# Reading a Nanobody Interface, Swap by Swap

The target is the sigma 54 modulation protein / S30EA ribosomal protein from Rhodobacterales: MQIQVNTDNFIHGDERVIEVAKAAVLNDLGHMDERLTRIEVHLKDQNAEKHGPDHILCTIEARPRGMDPMSAHHGAADIQAALKGSAKKLRTRLSSVFEKASAHR

The starting binder is a 125-residue nanobody: QVQLQESGGGLVQPGGSLRLSCAASGFTLSDYSISWVRQAPGEGREWVSQISRANAILYYADSVKGRFTIARDNVKNTLYLLMDSLKSDDTAVYYCAREESRHTSNQYQALSLVWGQGTQVTVSS

Co-folded model of the target and the binder:
Amino acid sequence: MQIQVNTDNFIHGDERVIEVAKAAVLNDLGHMDERLTRIEVHLKDQNAEKHGPDHILCTIEARPRGMDPMSAHHGAADIQAALKGSAKKLRTRLSSVFEKASAHR
Amino acid sequence: QVQLQESGGGLVQPGGSLRLSCAASGFTLSDYSISWVRQAPGEGREWVSQISRANAILYYADSVKGRFTIARDNVKNTLYLLMDSLKSDDTAVYYCAREESRHTSNQYQALSLVWGQGTQVTVSS
């Protein structure tokens, strides 16, 4: 699968942030590699104006082979927590869809 | 030109150890994120471990934590997977994979993977 990571102008997408994002994706979604063509990670600072505690939003979109894209999002106070929450939610959705498809053959 | 060649696989008893090697040619390993990936018969691929360009260990699969160690020797341009306490469930073909990527301040994109040919690891009594 291909992994793309995008950040907004308020989150510096340095090598450390990219490594944390790749690790989060691989930890929860890596075992689905043959079923997925593309993963897009989006990191956004929702409180650039300094409002609210869960100001980092992570959205992860997955493209399963032969299926419509699916996504999940998670807001948290830091980048790693937002990534982990979003990846876990997306894993749950993808696992359910893949299990259902296997049952129907 | 660009090639990855795995070696060090074989038949081993449960509880045994192996060291896998991945020799890189045509490029410098330290310029890329590199992974060990395994595939058992009839199964999907499993990412075993990944090491970054900055020599940070990014990932170990839960099934191998505490038993496997990824390491990179930049002088020999070689990636290693040190495998201890092997179990029958570790039986698979093991590949090393190089990530091709593009990185700017706001975007990272993994464009493709370069794969080796694989080395067979068989754990049976």

The site spans a target strand from Gln2 to Thr7, nearby loops, and a helical face running from target Glu15 to Asn27 that mixes charged and nonpolar side chains. All structures and outcomes here are predicted by computation, and none is measured at the bench.

Each step is compared with the reference, the best design so far. Residues belong to the binder unless marked as the target's, and numbering runs sequentially along each chain, without an antibody scheme.

## Step 1

Q: What happens with valine in place of Tyr108, in the CDR3 loop?

A: The design ranks lower. A large aromatic side chain becomes a small branched one, but neither version can be placed reliably on the target, so no contact explains the drop.

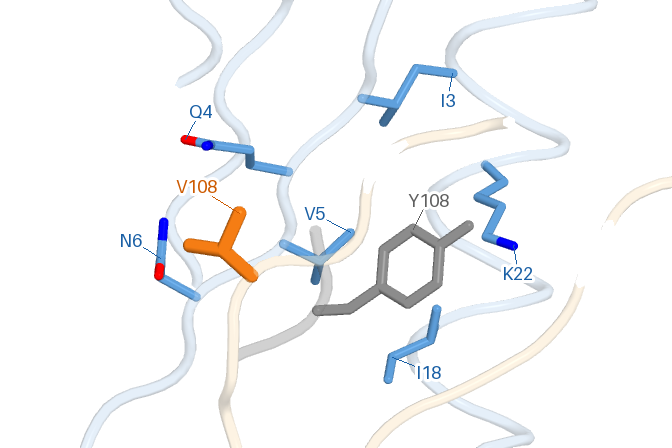
Valine (orange) in place of Tyr108 (gray), with target residues in blue, including Val5, Ile18 and Lys22. In every panel, a dashed line is a polar contact in that particular model; the text goes by what most predictions agree on, which may be fewer bonds.

## Step 2

Q: How does leucine fare in place of Tyr108?

A: It also ranks lower. Leucine reaches further than valine, yet it too lacks the ring and hydroxyl. The binding geometry remains uncertain.

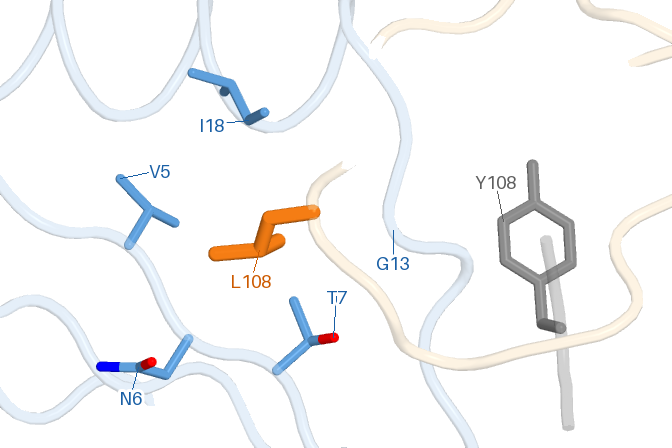
Leucine in place of Tyr108 near target Val5, Thr7 and Ile18, with the old binder laid onto the new pose.

## Step 3

Q: What about glycine in place of Asn106 and lysine in place of Gln107, both in CDR3?

A: The pair ranks lower. Glycine loosens the backbone and lysine adds positive charge, but with two swaps and no dependable picture of the complex, the cause stays open.

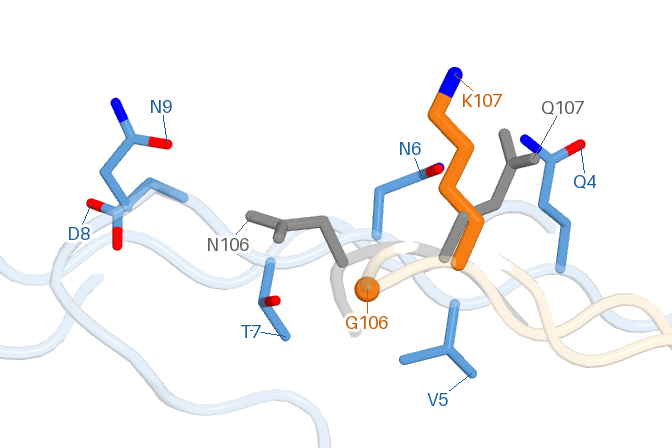
Glycine and lysine in place of Asn106 and Gln107, beside target Gln4 through Asn9.

## Step 4

Q: What follows from alanine in place of His103, in CDR3?

A: A lower ranking follows. Alanine removes a ring capable of hydrogen bonding, though the models are too uncertain to identify a lost partner.

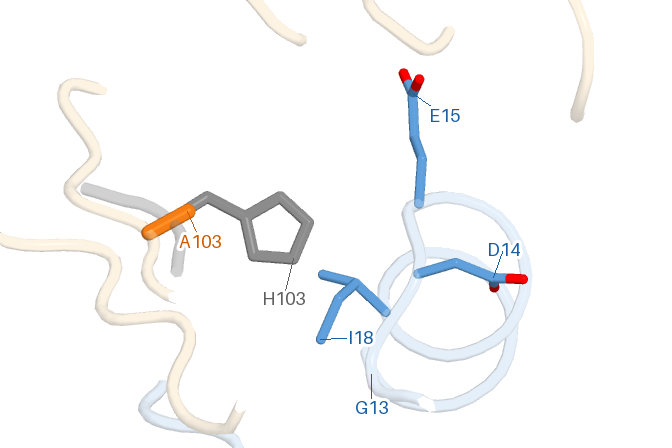
Alanine in place of His103, with target Gly13, Asp14, Glu15 and Ile18.

## Step 5

Q: What comes of valine in place of Leu58, in CDR2, plus asparagine in place of Tyr108?

A: This variant ranks lower. Both side chains shrink, their effects cannot be separated, and the binder still has no settled position.

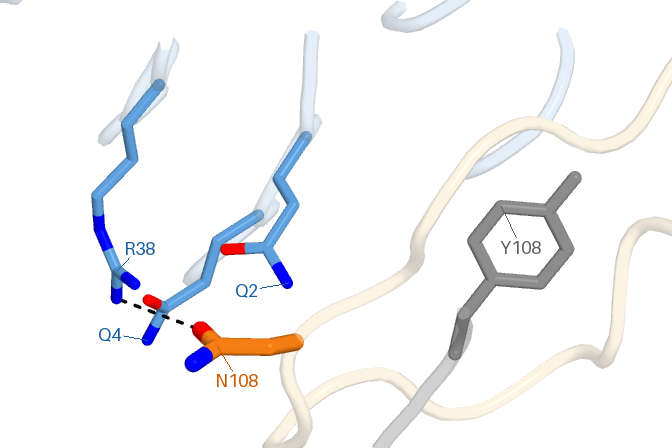
Asparagine in place of Tyr108 near target Gln2, Gln4 and Arg38, with the old binder laid onto the new pose.

## Step 6

Q: And isoleucine in place of Tyr108?

A: It ranks lower, leaving the starting design as the reference. There are no trustworthy contacts to read, but valine, leucine and isoleucine together suggest that hydrophobicity alone cannot replace this tyrosine.

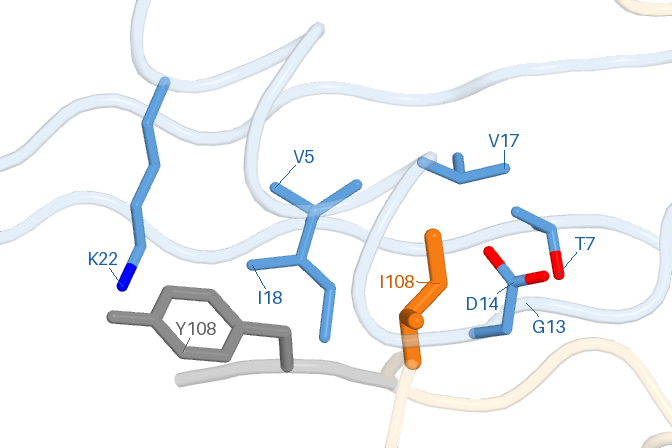
Isoleucine in place of Tyr108, with target residues including Val5, Ile18 and Lys22.

## Step 7

Q: What does methionine do in place of Tyr59, in CDR2?

A: The design ranks far higher and becomes the reference. The complex is now modelled with confidence, and Met59 lies against target Glu19, Val20 and Ala23. A slim, flexible, nonpolar chain plausibly fits this helical surface better than a rigid ring, although the tyrosine's own contacts are unknown.

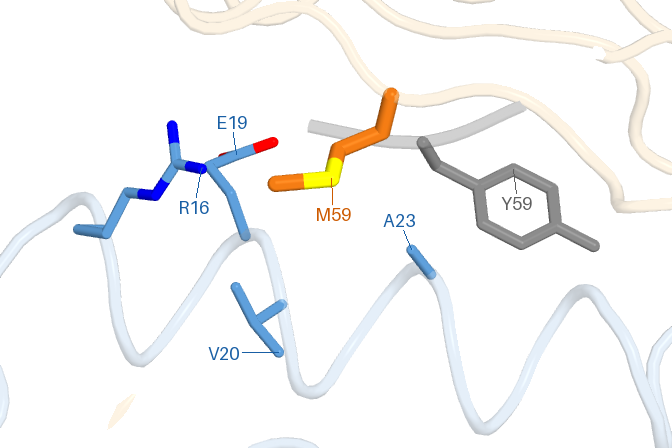
Methionine in place of Tyr59 near target Glu19, Val20 and Ala23, with the old binder laid onto the new pose.

## Step 8

Q: What about arginine in place of Ser33, in CDR1, with lysine in place of Tyr108?

A: Together they rank far lower. In the reference, Ser33 hydrogen bonds to target Lys22, while Tyr108 pairs backbones with target Val5 and rests against target Val5, Ile18 and Lys22. The variant has no reliable placement. Two new positive charges near the target's lysine may be repelled, but neither swap is tested alone.

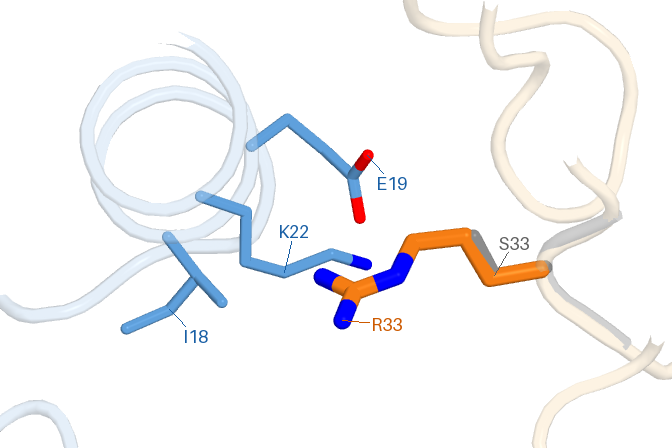
Arginine in place of Ser33 near target Ile18, Glu19 and Lys22, with the variant laid onto the earlier pose.

## Step 9

Q: How does the design fare with histidine in place of Ser33 and aspartate in place of Asn106?

A: It ranks far lower. The reference bonds Ser33 to target Lys22 and the Asn106 backbone to that of target Thr7, whereas the variant's arrangement is uncertain. Crowding by histidine, the charge of aspartate, or both could be responsible.

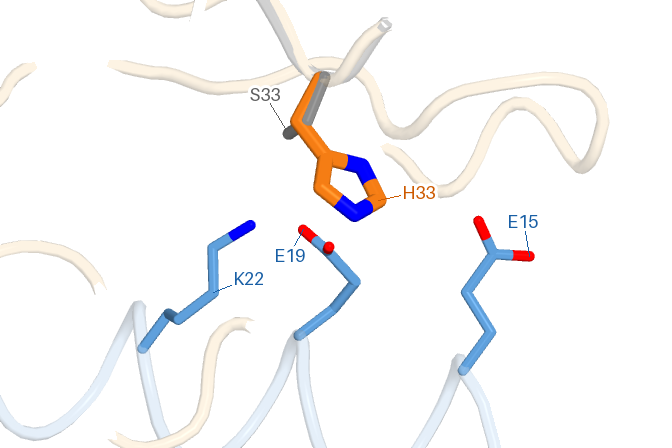
Histidine in place of Ser33 near target Glu15, Glu19 and Lys22, with the variant laid onto the earlier pose.

## Step 10

Q: What happens with isoleucine in place of Gln109, in CDR3?

A: The swap ranks higher and is carried forward. Glutamine only grazes target Ile3 and Gln4, while isoleucine nestles against target Gln2 and Gln4. Its beta-branched shape favors extended backbones, which may suit a segment running alongside the target strand. Elsewhere, Asn55 gains packing against target Glu15.

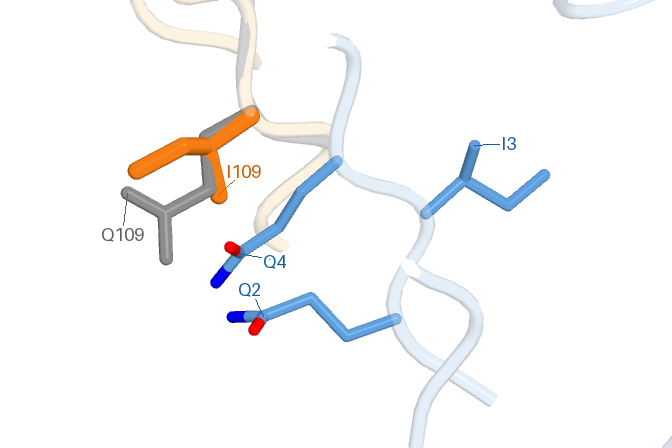
Isoleucine in place of Gln109, with target Gln2, Ile3 and Gln4.

## Step 11

Q: What does glutamate do in place of Tyr108?

A: The result ranks far lower. Tyrosine covers target Val5, Ile18 and Lys22, and with glutamate the complex is no longer well defined. An acid might seem a natural partner for that lysine, but it probably cannot replace the ring's broad packing surface.

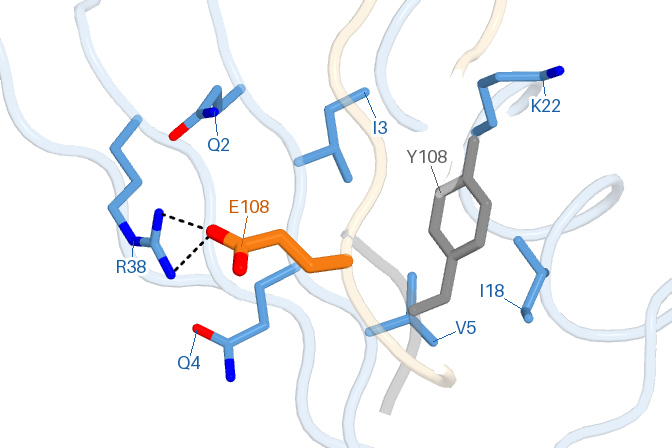
Glutamate in place of Tyr108, with target residues including Val5, Ile18, Lys22 and Arg38.

## Step 12

Q: What about proline in place of Ser52, in CDR2, and aspartate in place of Glu99, in CDR3?

A: This combination ranks far lower. In the reference, Ser52 hydrogen bonds to target Glu15 and sits against target Glu15 and Glu19, while Glu99 forms a salt bridge with target Lys22. The variant cannot be positioned with confidence. Proline cannot donate a hydrogen bond and aspartate has a shorter reach, so either could contribute.

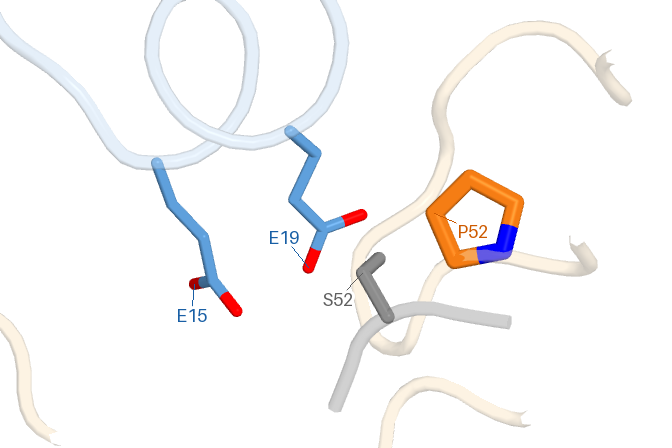
Proline in place of Ser52, with target Glu15 and Glu19.

## Step 13

Q: What comes of arginine in place of Ala54, in CDR2, with lysine in place of His103?

A: The pair ranks higher, and both swaps join the reference. Ala54 brushes target Glu15, whereas Arg54 has no persistent partner. Lys103 keeps histidine's hydrogen bond to the backbone of target Gly13.

Elsewhere, Glu99 gains packing against target Lys22, and Tyr108 loses its packing against target Val5. Asn106 trades side-chain bonds to the backbone of target Thr7 and Asp8 for one to target Asn9. Added positive charge may complement nearby target acids, but the contacts give no clear explanation, and neither swap earns the credit alone.

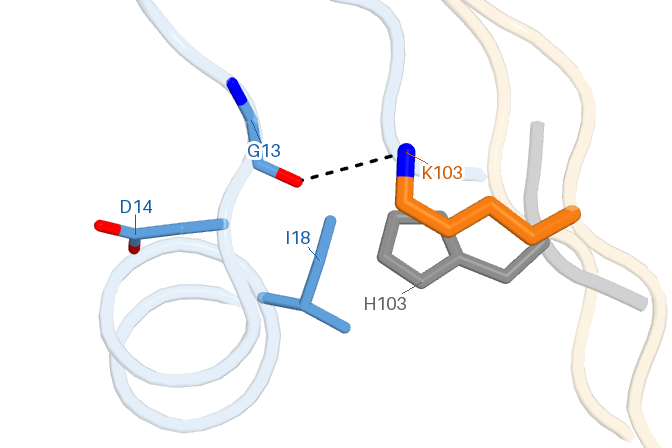
Lysine in place of His103, with target Gly13, Asp14 and Ile18.

## Step 14

Q: How does histidine fare in place of Ser52?

A: It ranks far lower. Histidine keeps the hydrogen bond to target Glu15 and the packing against target Glu19, but no longer packs against the former. Target Glu15 also loses its bond to Asn55 and its packing with Ile57, and Gln50 shifts its bond from target Glu19 to target Lys22.

Arg53 gains a salt bridge to target Glu15 and Lys103 meets target Ile18, evidently without making up the difference. The bulkier ring seems to disturb a closely fitted CDR2.

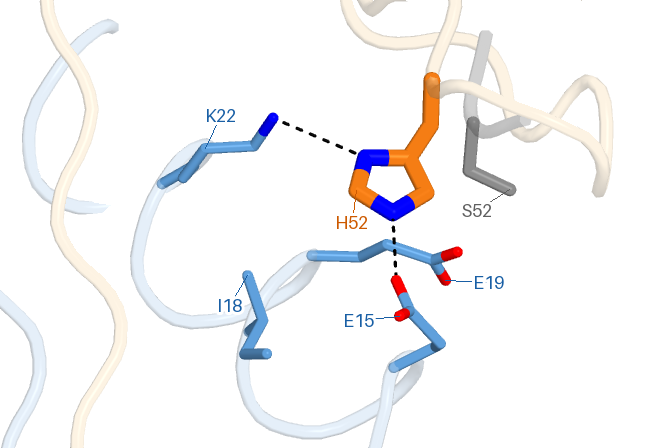
Histidine in place of Ser52, with target Glu15, Ile18, Glu19 and Lys22.

## Step 15

Q: What follows from proline in place of Tyr108?

A: The design ranks far lower. In the reference, Tyr108 pairs backbones with target Val5, leans on target Ile18 and Lys22, and hydrogen bonds to that lysine. Proline lacks both the aromatic side chain and a backbone NH for strand pairing, which may be why no convincing complex emerges.

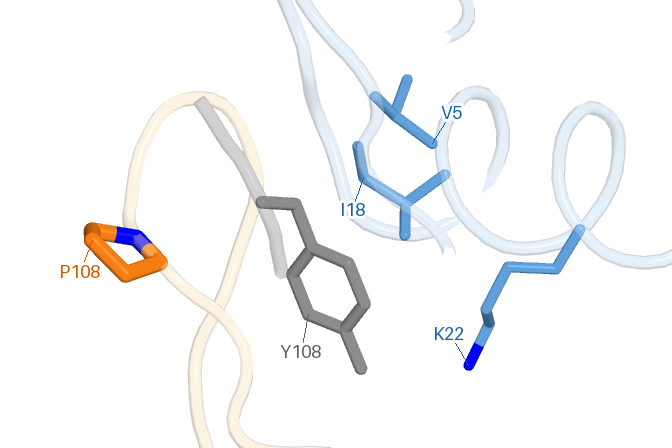
Proline in place of Tyr108 near target Val5, Ile18 and Lys22, with the variant laid onto the earlier pose.

## Step 16

Q: What happens with methionine in place of Ala110, in CDR3?

A: The ranking is essentially unchanged, so alanine stays. Both residues pair backbones with target Ile3, and methionine adds packing against it. Tyr108 regains packing against target Val5, while Glu99 loses its packing against target Lys22. The shared backbone bond may matter more here than side-chain size.

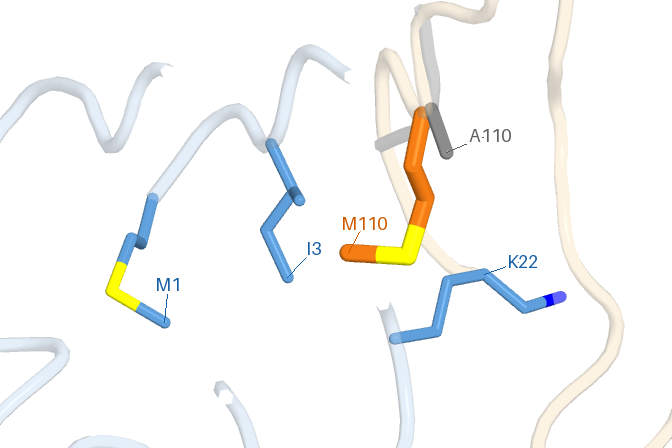
Methionine in place of Ala110, with target Met1, Ile3 and Lys22.

## Step 17

Q: What does serine do in place of Gln107, in CDR3?

A: It ranks about level, and the reference keeps glutamine. Serine preserves the hydrogen bond to target Asn6 and adds one to target Gln4. An extra polar bond may bring little when water can satisfy the same groups.

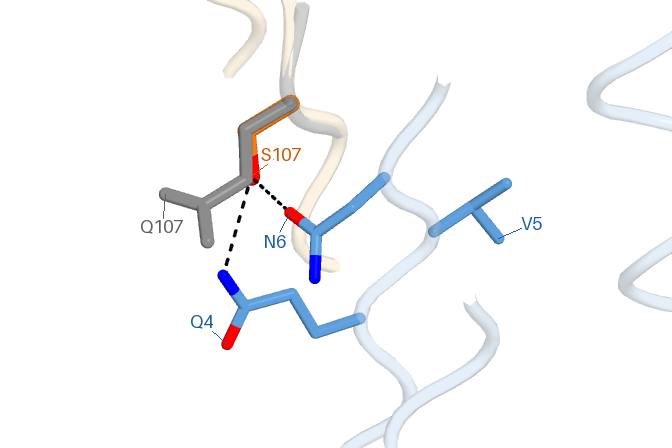
Serine in place of Gln107, with target Gln4, Val5 and Asn6.

## What the target wants

The best design overall is the reference set in step 13: QVQLQESGGGLVQPGGSLRLSCAASGFTLSDYSISWVRQAPGEGREWVSQISRRNAILMYADSVKGRFTIARDNVKNTLYLLMDSLKSDDTAVYYCAREESRKTSNQYIALSLVWGQGTQVTVSS

It carries arginine in place of Ala54, methionine in place of Tyr59, lysine in place of His103 and isoleucine in place of Gln109. It ranks far higher than the start, and its interface is predicted with confidence.

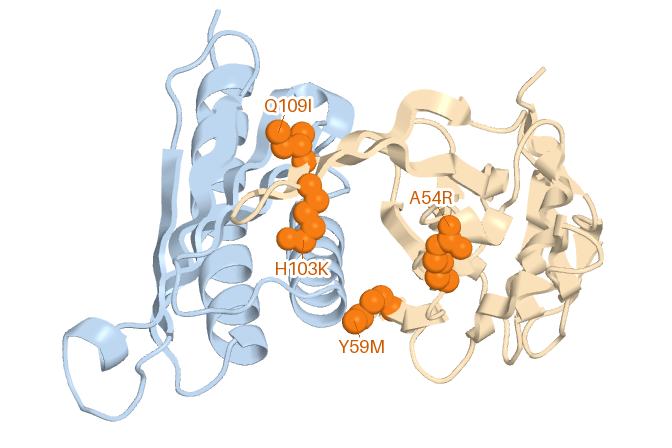
The whole final complex, with the target pale blue, the binder pale orange and side chains that differ from the start as orange spheres.

Along the target strand, the predictions favor an extended CDR3, with Asn106, Tyr108 and Ala110 pairing backbones with target Thr7, Val5 and Ile3. Position 108 favors tyrosine, which also reaches the target helix, and 109 favors branched, nonpolar isoleucine over glutamine. Leu111 continues the packing onto target Met1 and Gln2. Positions 107 and 110 tolerate the alternatives tried.

Along the target helix, the predictions favor flexible, nonpolar methionine at 59 and a small hydrogen-bonding residue at 52. Serine at 33 and glutamate at 99, both partners of target Lys22, look worth keeping, as do the basic residues at 54 and 103, though that evidence comes from paired swaps. The framework adds untested contacts: Trp47 against target Ala23, Leu26 and Asn27, Asp62 with target Asn27, and Arg45 with the backbone of target His31. Lys65 sits near target Lys84, a possible source of repulsion.

The predictions argue against aliphatic, acidic or proline replacements for Tyr108, against a bulky ring at 52 or 59, and, less certainly, against added bulk or positive charge facing target Lys22.